Biochemist: How does a helical minibinder grip a surface where greasy, aromatic patches lie among arginines, whose charges need water or a partner? The target is a fibronectin type III-like domain-containing protein from Actinomycetes, possibly just one domain of it.

Target sequence: MTIDYNEGAEVGYRWFAKTGAKPMYAFGHGLSYTTFAYDNLQVEGGDTISATFTVTNTGQRAGADVPQLYLTDAAGEERMRLLGFERVELEPGESRSVSLTADPRLIGRFDGQAGRWRITEGTYSVALGKAADALELTAETTLPEAIFGR

Starting binder: DHLKEFREFAKFFLRIMKKKDLSDDEKERIFEEFLEYFEAPFFHFVARNGDDSKKVEKFKKLLKEYLEIMDDIMLQ

Co-folded model of the target and the binder:
């Protein structure tokens, strides 16, 4: 007896079943030439989420890091979604300010019945880290309800 | 092609998204699946290419282009 799933719920499963793709370790996670620290994560709401933070090379060698910002809660709904990332290359002891602005389509949902994008009013939580499984700093902001698209 | 895995991933989702007779709710769910399962090609790309600034910038541009394409299809 087979239970049919709707088309949308199966697409990701079908991709992995078809390709046999396997996760790999993220660059810099366990393979860095040096070490990096993050601090001063600040976020602002508005039409979308914008974040600024500082990356410091705390080690003895020059190297690159790819800090990543994730949406972890959207107006009370748990989520794990990449919002943005940046590559920084730093000398030992160097610090750099980084700014990320998320595409608002990553924050909201497409309302299929209305044919428009919708951001629900509420509190939105983000986390900054070296990978989805290596999150280090968190912040939150509020967003007003918004409807956009056609 | 250092973007091959992502291109193949995105093309697979686009082919499904372009099917005749998909409801707007089905398109929404396919887009959410694209964003959910994007993690694997993203991790693979960063692991292989995160040390190369030009490749990282190309990936960011390509991701934005596919988001625009998906958005256009959903608004049809």

Structural biologist: All three of the binder's helices lie against that surface. Every structure and every change in binding we discuss is a computed prediction, unconfirmed by measurement. Each candidate makes substitutions in the baseline, the best binder so far, and is compared with it.

Biochemist: Would p.Gly50Gln + p.Ser53Asp mature affinity? Gly50's backbone, in a loop, hydrogen-bonds to target Arg87, which Ser53 in helix 3 also touches.

Structural biologist: No, predicted affinity erodes. Gln50 adds hydrogen bonds to the target backbone at Leu31 and Ala64, and Asp53 forms a salt bridge with Arg87, so contacts don't explain it. The loop may need glycine's flexibility.

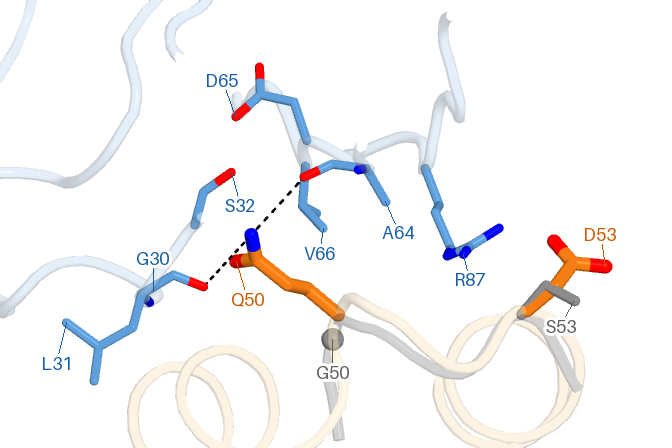
p.Gly50Gln + p.Ser53Asp near target Leu31, Ala64 and Arg87, with old side chains gray, new ones orange and target residues blue. The close-ups each come from a single predicted structure, whose polar contacts are dashed; the text follows the consensus of the predictions, so the two can differ.

Biochemist: Does p.Glu5Asp + p.Asp25Tyr + p.Phe38Asp + p.Phe59Leu loosen the hold? On the target, Glu5 grazes Trp15, Asp25 hydrogen-bonds to Gln113, Phe38 meets Leu82 and Phe59 meets Phe85.

Structural biologist: Yes, the predicted hold is far weaker, and no reliable binding arrangement emerges. Putting a charge against Leu82 could be costly, but any of the four might contribute.

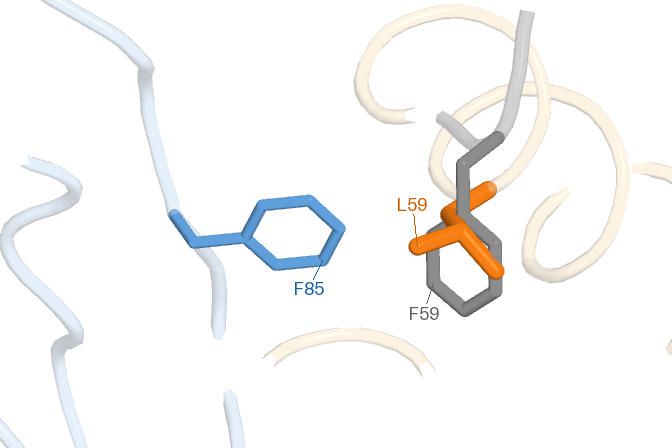
p.Phe59Leu beside target Phe85.

Biochemist: Predict the consequence of p.Glu68Asp + p.Leu75Tyr, both in helix 3. Glu68 pairs with target Arg105 but sits near target Asp103; Leu75 rests on target Phe110 and Arg150.

Structural biologist: Probably stronger engagement, so this becomes the baseline. The shorter Asp68 keeps its salt bridge while escaping the like charge. Tyr75 keeps both contacts and hydrogen-bonds to Arg150's backbone, and binder Asp72 now pairs with that arginine. Either substitution could be responsible.

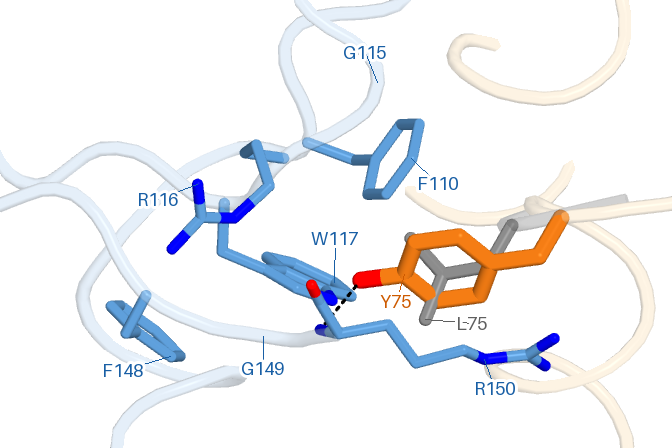
p.Leu75Tyr among target Phe110, Trp117 and Arg150.

Biochemist: Is p.Phe12Tyr + p.Phe59Tyr affinity-maturing? Phe12 in helix 1 nestles against target Val11, Arg14, Trp15 and Lys18, and Phe59 against target Phe85.

Structural biologist: No, computed affinity falls sharply. Tyr59 still reaches Phe85, but Tyr12 retains only Val11. A hydroxyl is costly to bury without a partner, which might matter at either position.

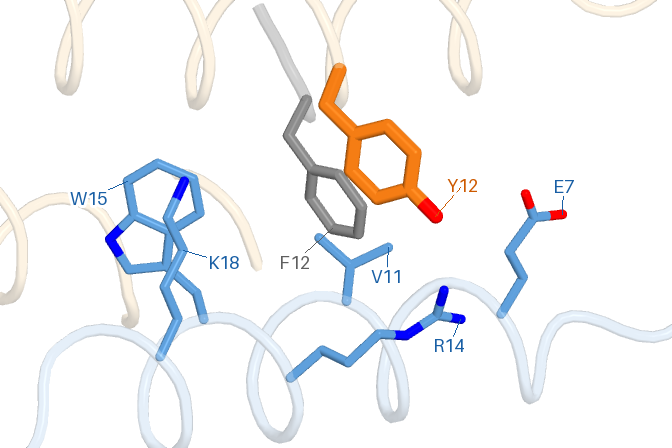
p.Phe12Tyr near target Val11, Arg14, Trp15 and Lys18.

Biochemist: Does p.Glu26Asp + p.Glu32Ile, in helix 2, reduce the hold? Glu26 brushes target Tyr5 and Gly8, while Glu32 bridges target Arg81 and Arg109.

Structural biologist: Yes, the modelled hold is reduced. Asp26 has no lasting contact, and Ile32 only skims Arg109. Depriving those arginines of a countercharge seems the likelier cause.

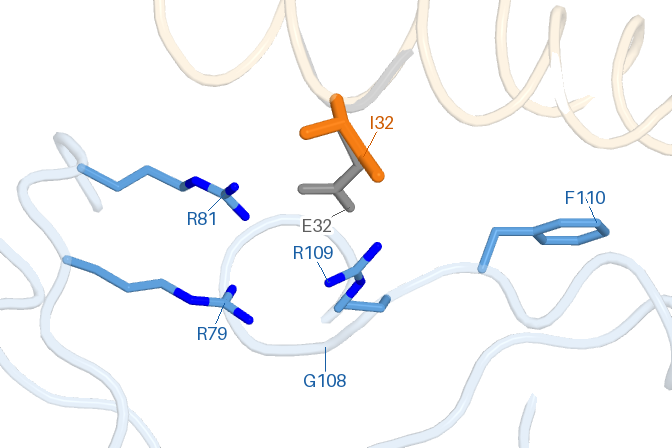
p.Glu32Ile facing target Arg79, Arg81 and Arg109.

Biochemist: What follows from p.Phe12Val + p.Lys19Glu + p.Phe43Tyr + p.Gly50Pro? Phe12 covers the target's Trp15 patch and Lys19 pairs with its Glu7. Phe43 touches target Met24, Tyr25, Ala26 and Ala131, and Gly50 bonds to target Arg87.

Structural biologist: Probably weaker engagement, with the binder repositioned. Pro50 keeps the backbone bond and Tyr43 hydrogen-bonds to target Tyr70, but Val12 and Glu19 lose their partners. Helix 1's lost grip plausibly outweighs the new bond.

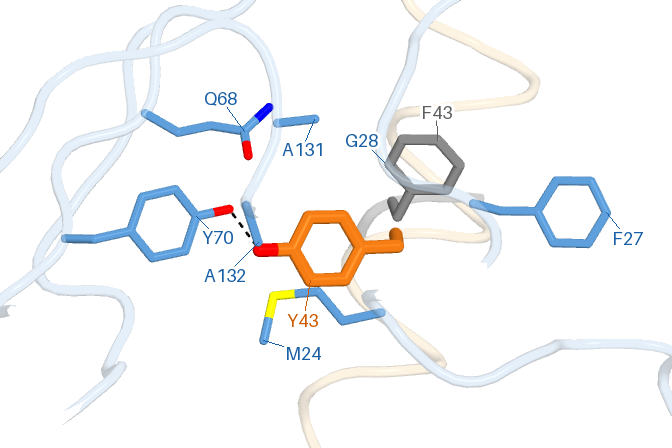
p.Phe43Tyr near target Phe27, Tyr70 and Ala132.

Biochemist: Would p.Phe9Tyr + p.Glu39Asp + p.Phe42Met + p.Glu57Asp mature affinity? Phe9 leans on target Trp15, and Glu39 grazes target Tyr70, Met80 and Leu82. Phe42 sits against target Gln68, Leu82 and Phe85, and Glu57 lies near target Glu86.

Structural biologist: No, affinity is predicted to erode. The binder shifts: Asp39 meets Met80, Tyr9 and Asp57 lack steady contacts, and Met42 merely brushes target Tyr13. Disturbing two aromatic anchors together may be why.

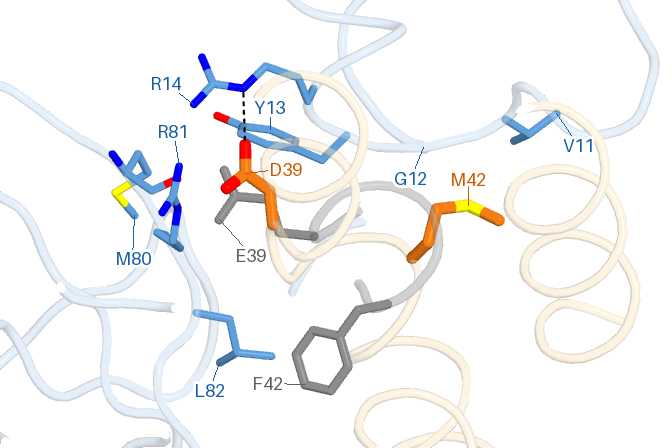
p.Glu39Asp + p.Phe42Met near target Tyr13, Met80 and Leu82.

Biochemist: Does p.Phe42Ile + p.Tyr75Lys weaken the hold? Phe42 occupies the target's Leu82 and Phe85 patch, and Tyr75 lies on its Phe110 and Arg150.

Structural biologist: Yes, greatly, in the prediction. The binder moves, and Ile42 only grazes target Met24. Lys75 keeps both neighbours but loses the backbone hydrogen bond and brings positive charge beside an arginine. Both could hurt.

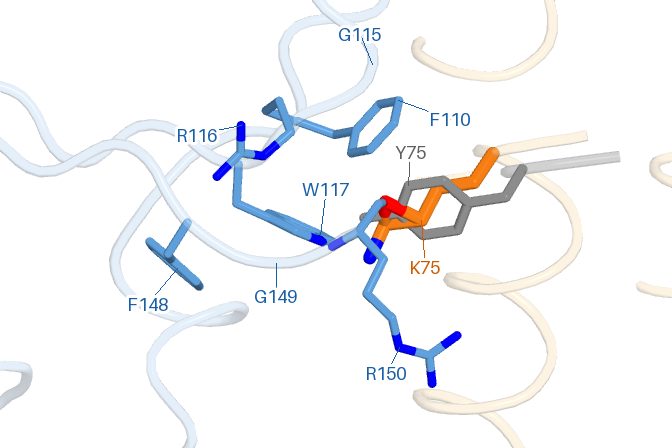
p.Tyr75Lys beside target Phe110 and Arg150.

Biochemist: What do you expect from p.Phe42His + p.Leu67Tyr? Phe42 starts on that same patch, while Leu67 in helix 3 hardly reaches target Asp103 and Arg105.

Structural biologist: Probably much weaker engagement. Tyr67 finds target Leu106, but the binder shifts, His42 has no stable contact, and helix 1 leaves target Trp15. A smaller, polar ring may replace phenylalanine poorly on this greasy surface.

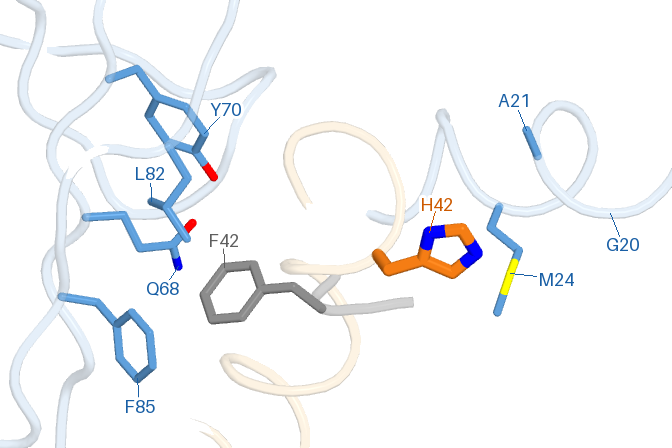
p.Phe42His near target Gln68, Leu82 and Phe85.

Biochemist: Is p.Glu8Phe + p.Asp24His + p.Glu32Ile + p.Val56Met a maturing change? On the target, Glu8 touches Trp15, Asp24 touches Gly112, Glu32 bridges Arg81 and Arg109, and Val56 meets Phe85 and Arg87.

Structural biologist: No, modelled affinity declines, and the binder settles differently. His24 stays on Gly112 and Met56 adds target Val66, but Phe8 finds no steady partner. Ile32 again forfeits the salt bridges, a likely contributor.

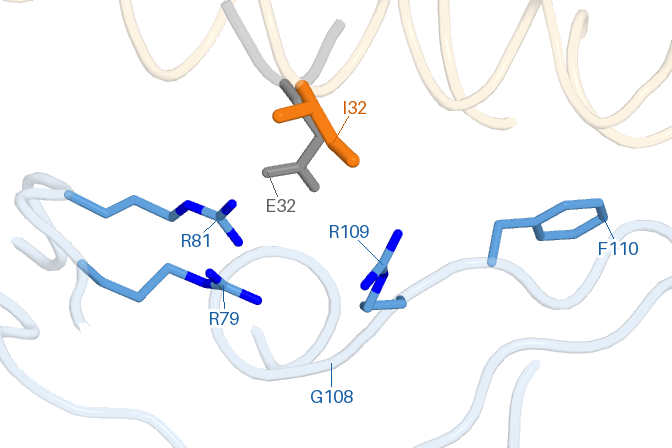
p.Glu32Ile near target Arg81 and Arg109.

Biochemist: Does p.Phe38Tyr + p.Ser53Glu reduce the hold? Phe38 in helix 2 contacts target Leu82 and Leu106, and Ser53 contacts target Arg87.

Structural biologist: No, the predicted hold becomes firmer, and both enter the baseline. Tyr38 gives up Leu106 but stays on Leu82 and hydrogen-bonds to its backbone, so this hydroxyl has a partner. Glu53 lies against Arg87 without a salt bridge, though its charge may help. Their shares can't be separated.

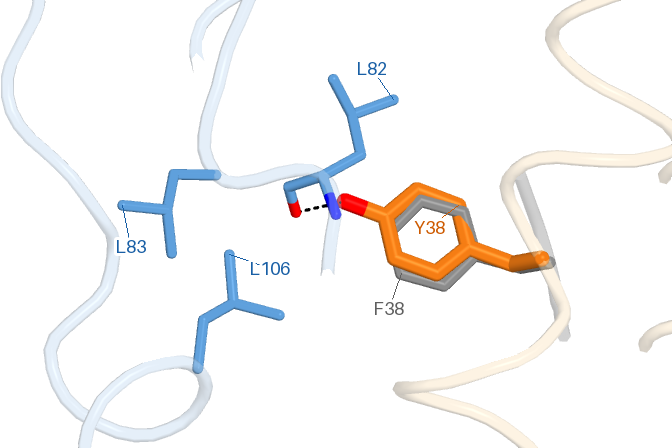
p.Phe38Tyr beside target Leu82, Leu83 and Leu106.

Biochemist: Predict the effect of p.Glu39Lys + p.Phe42Tyr. Glu39 skims target Tyr70, Met80 and Leu82; Phe42 meets target Gln68, Leu82 and Phe85.

Structural biologist: Probably weaker engagement. Lys39 gains packing and a hydrogen bond to Met80's backbone, but Tyr42 keeps only Phe85. The patch may have no room for a hydroxyl, or the lysine may suit this arginine-rich face poorly.

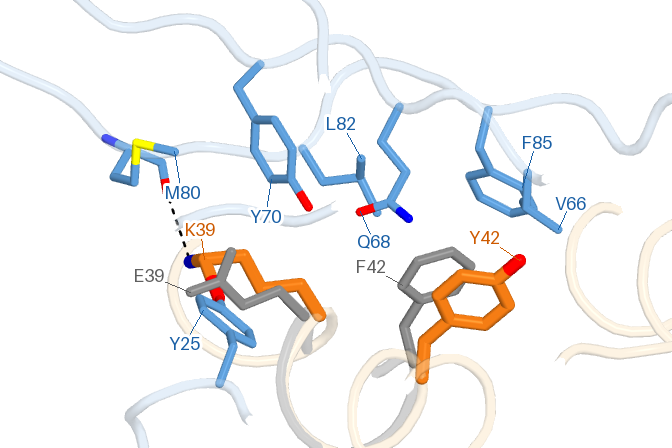
p.Glu39Lys + p.Phe42Tyr near target Met80, Leu82 and Phe85.

Biochemist: Would p.Glu8Asp + p.Phe9Arg mature affinity? Both original residues, in helix 1, rest on target Trp15.

Structural biologist: No, predicted affinity drops steeply. Neither replacement holds a contact, and the binder shifts. Arginine can stack on tryptophan, but here the indole seems to prefer a nonpolar ring.

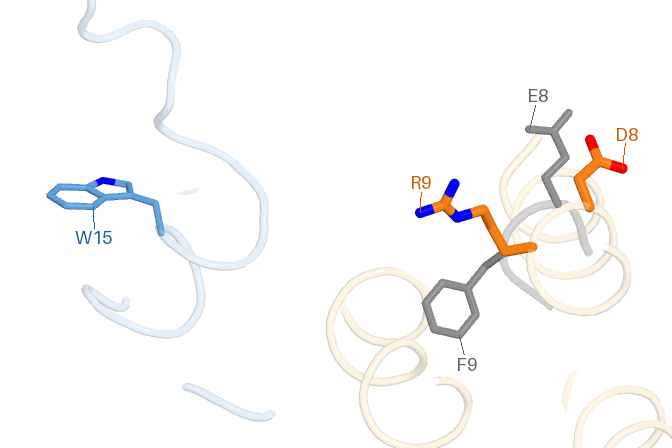
p.Glu8Asp + p.Phe9Arg beside target Trp15.

Biochemist: Does p.Ile16Leu + p.Glu32Asp + p.Phe43Lys + p.Val56Ile loosen the hold? On the target, Ile16 touches Val11, Glu32 bridges Arg81 and Arg109, Phe43 meets Tyr25 and Ala26, and Val56 meets Phe85 and Arg87.

Structural biologist: No, the computed hold is firmer, and all four join the baseline. Leu16 keeps Val11, Ile56 adds target Val66, and Lys43 has no steady contact. Asp32 bridges target Arg79 as well as both earlier arginines, and binder Glu36 also pairs with Arg79. That richer charge network may explain the gain, though no substitution is isolated.

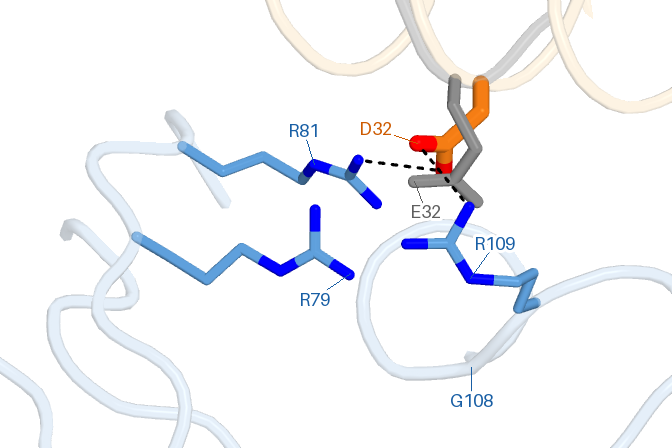
p.Glu32Asp among target Arg79, Arg81 and Arg109.

Biochemist: What would p.Arg29Tyr + p.Val46Gln + p.Met74Ile + p.Tyr75Ala do? Arg29 has no regular partner, and Val46 touches target Val66. Met74 and Tyr75 share target Phe110, and Tyr75 also bonds to target Arg150.

Structural biologist: Probably weaken engagement. Tyr29 hydrogen-bonds to target Ala9's backbone, Gln46 to target Gln68, and Ile74 stays on Phe110. Ala75 scarcely reaches anything, and the new bonds may not repay the missing ring.

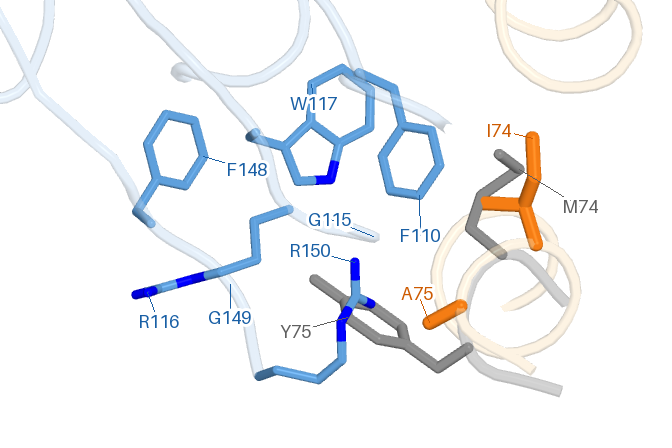
p.Met74Ile + p.Tyr75Ala near target Phe110 and Arg150.

Biochemist: Is p.Asp24Lys + p.Met70Phe affinity-maturing? Asp24 touches target Gly112, and Met70 makes no steady target contact.

Structural biologist: No, predicted affinity stays about flat, and the baseline stands. Lys24 still touches Gly112 and Phe70 remains unengaged, suggesting that neither side chain matters much to the interface.

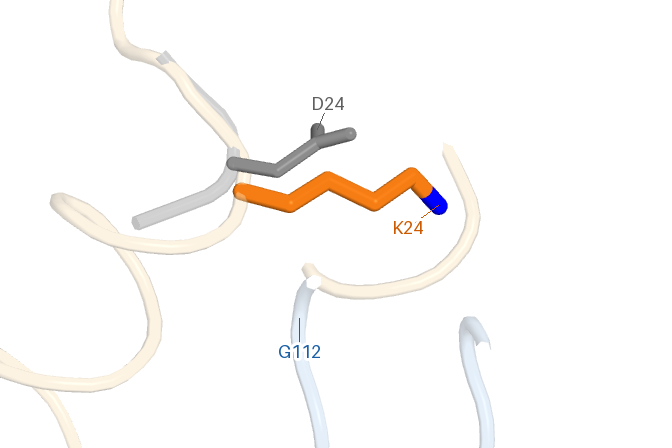
p.Asp24Lys beside target Gly112.

Biochemist: Does p.Phe13Tyr + p.Tyr37Ser reduce the hold? Phe13 lies on target Val11, and Tyr37 on target Gly12.

Structural biologist: No, the modelled hold is essentially unaffected, so neither is kept. Both replacements only graze Gly12, while binder Glu36 gains a hydrogen bond to target Met80's backbone. The lost packing may be minor, or offset.

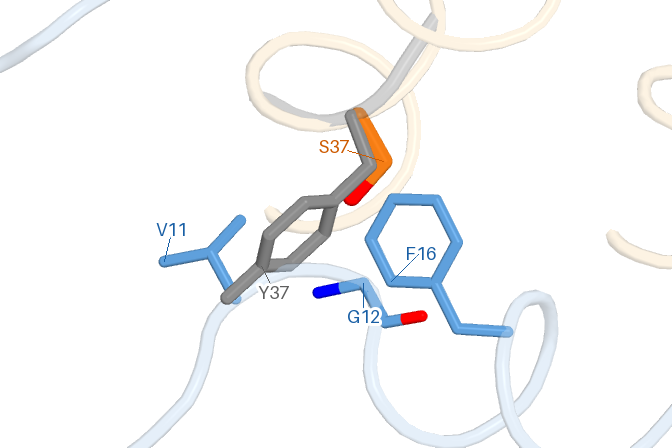
p.Tyr37Ser near target Val11, Gly12 and Phe16.

Biochemist: Which binder is best overall?

Structural biologist: The one carrying p.Ile16Leu + p.Glu32Asp + p.Phe38Tyr + p.Phe43Lys + p.Ser53Glu + p.Val56Ile + p.Glu68Asp + p.Leu75Tyr. It is predicted to bind far better than the starting binder, with a confidently modelled interface.

Final binder: DHLKEFREFAKFFLRLMKKKDLSDDEKERIFDEFLEYYEAPFKHFVARNGDDEKKIEKFKKLLKEYLDIMDDIMYQ

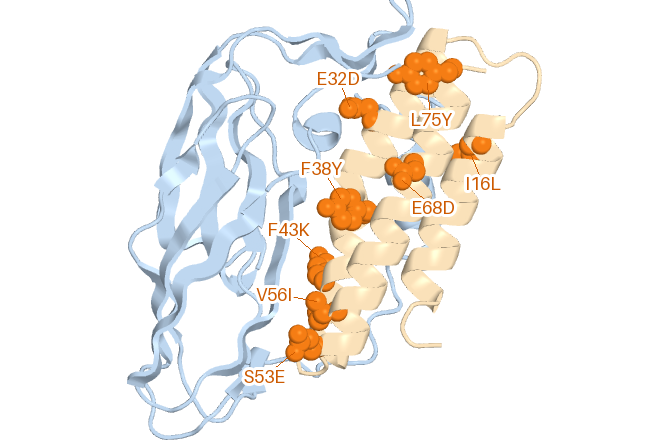
The whole final complex, with the target pale blue, the binder pale orange and side chains that differ from the start as orange spheres.

Biochemist: So what does this target want?

Structural biologist: The predictions favor phenylalanines at binder positions 9 and 12 against the target's Trp15 patch, and at 42 and 59 around its Phe85, with isoleucine at 56 nearby. They favor tyrosines at 38 and 75, where hydrogen bonds to the backbone of target Leu82 and Arg150 are available. Acids should face the target's arginines: Asp32 and Glu36 at the Arg79 and Arg81 cluster, Asp68 and Asp71 at Arg105, and Asp72 at Arg150.

They disfavor removing the acid at 32, replacing loop Gly50 or Tyr75, and exchanging those phenylalanines, even for tyrosine. Binder positions 13, 24, 37 and 70 look more tolerant. Since substitutions always come in groups, these preferences are inferences, and a new hydrogen bond often fails to rescue a candidate that gives up an anchor.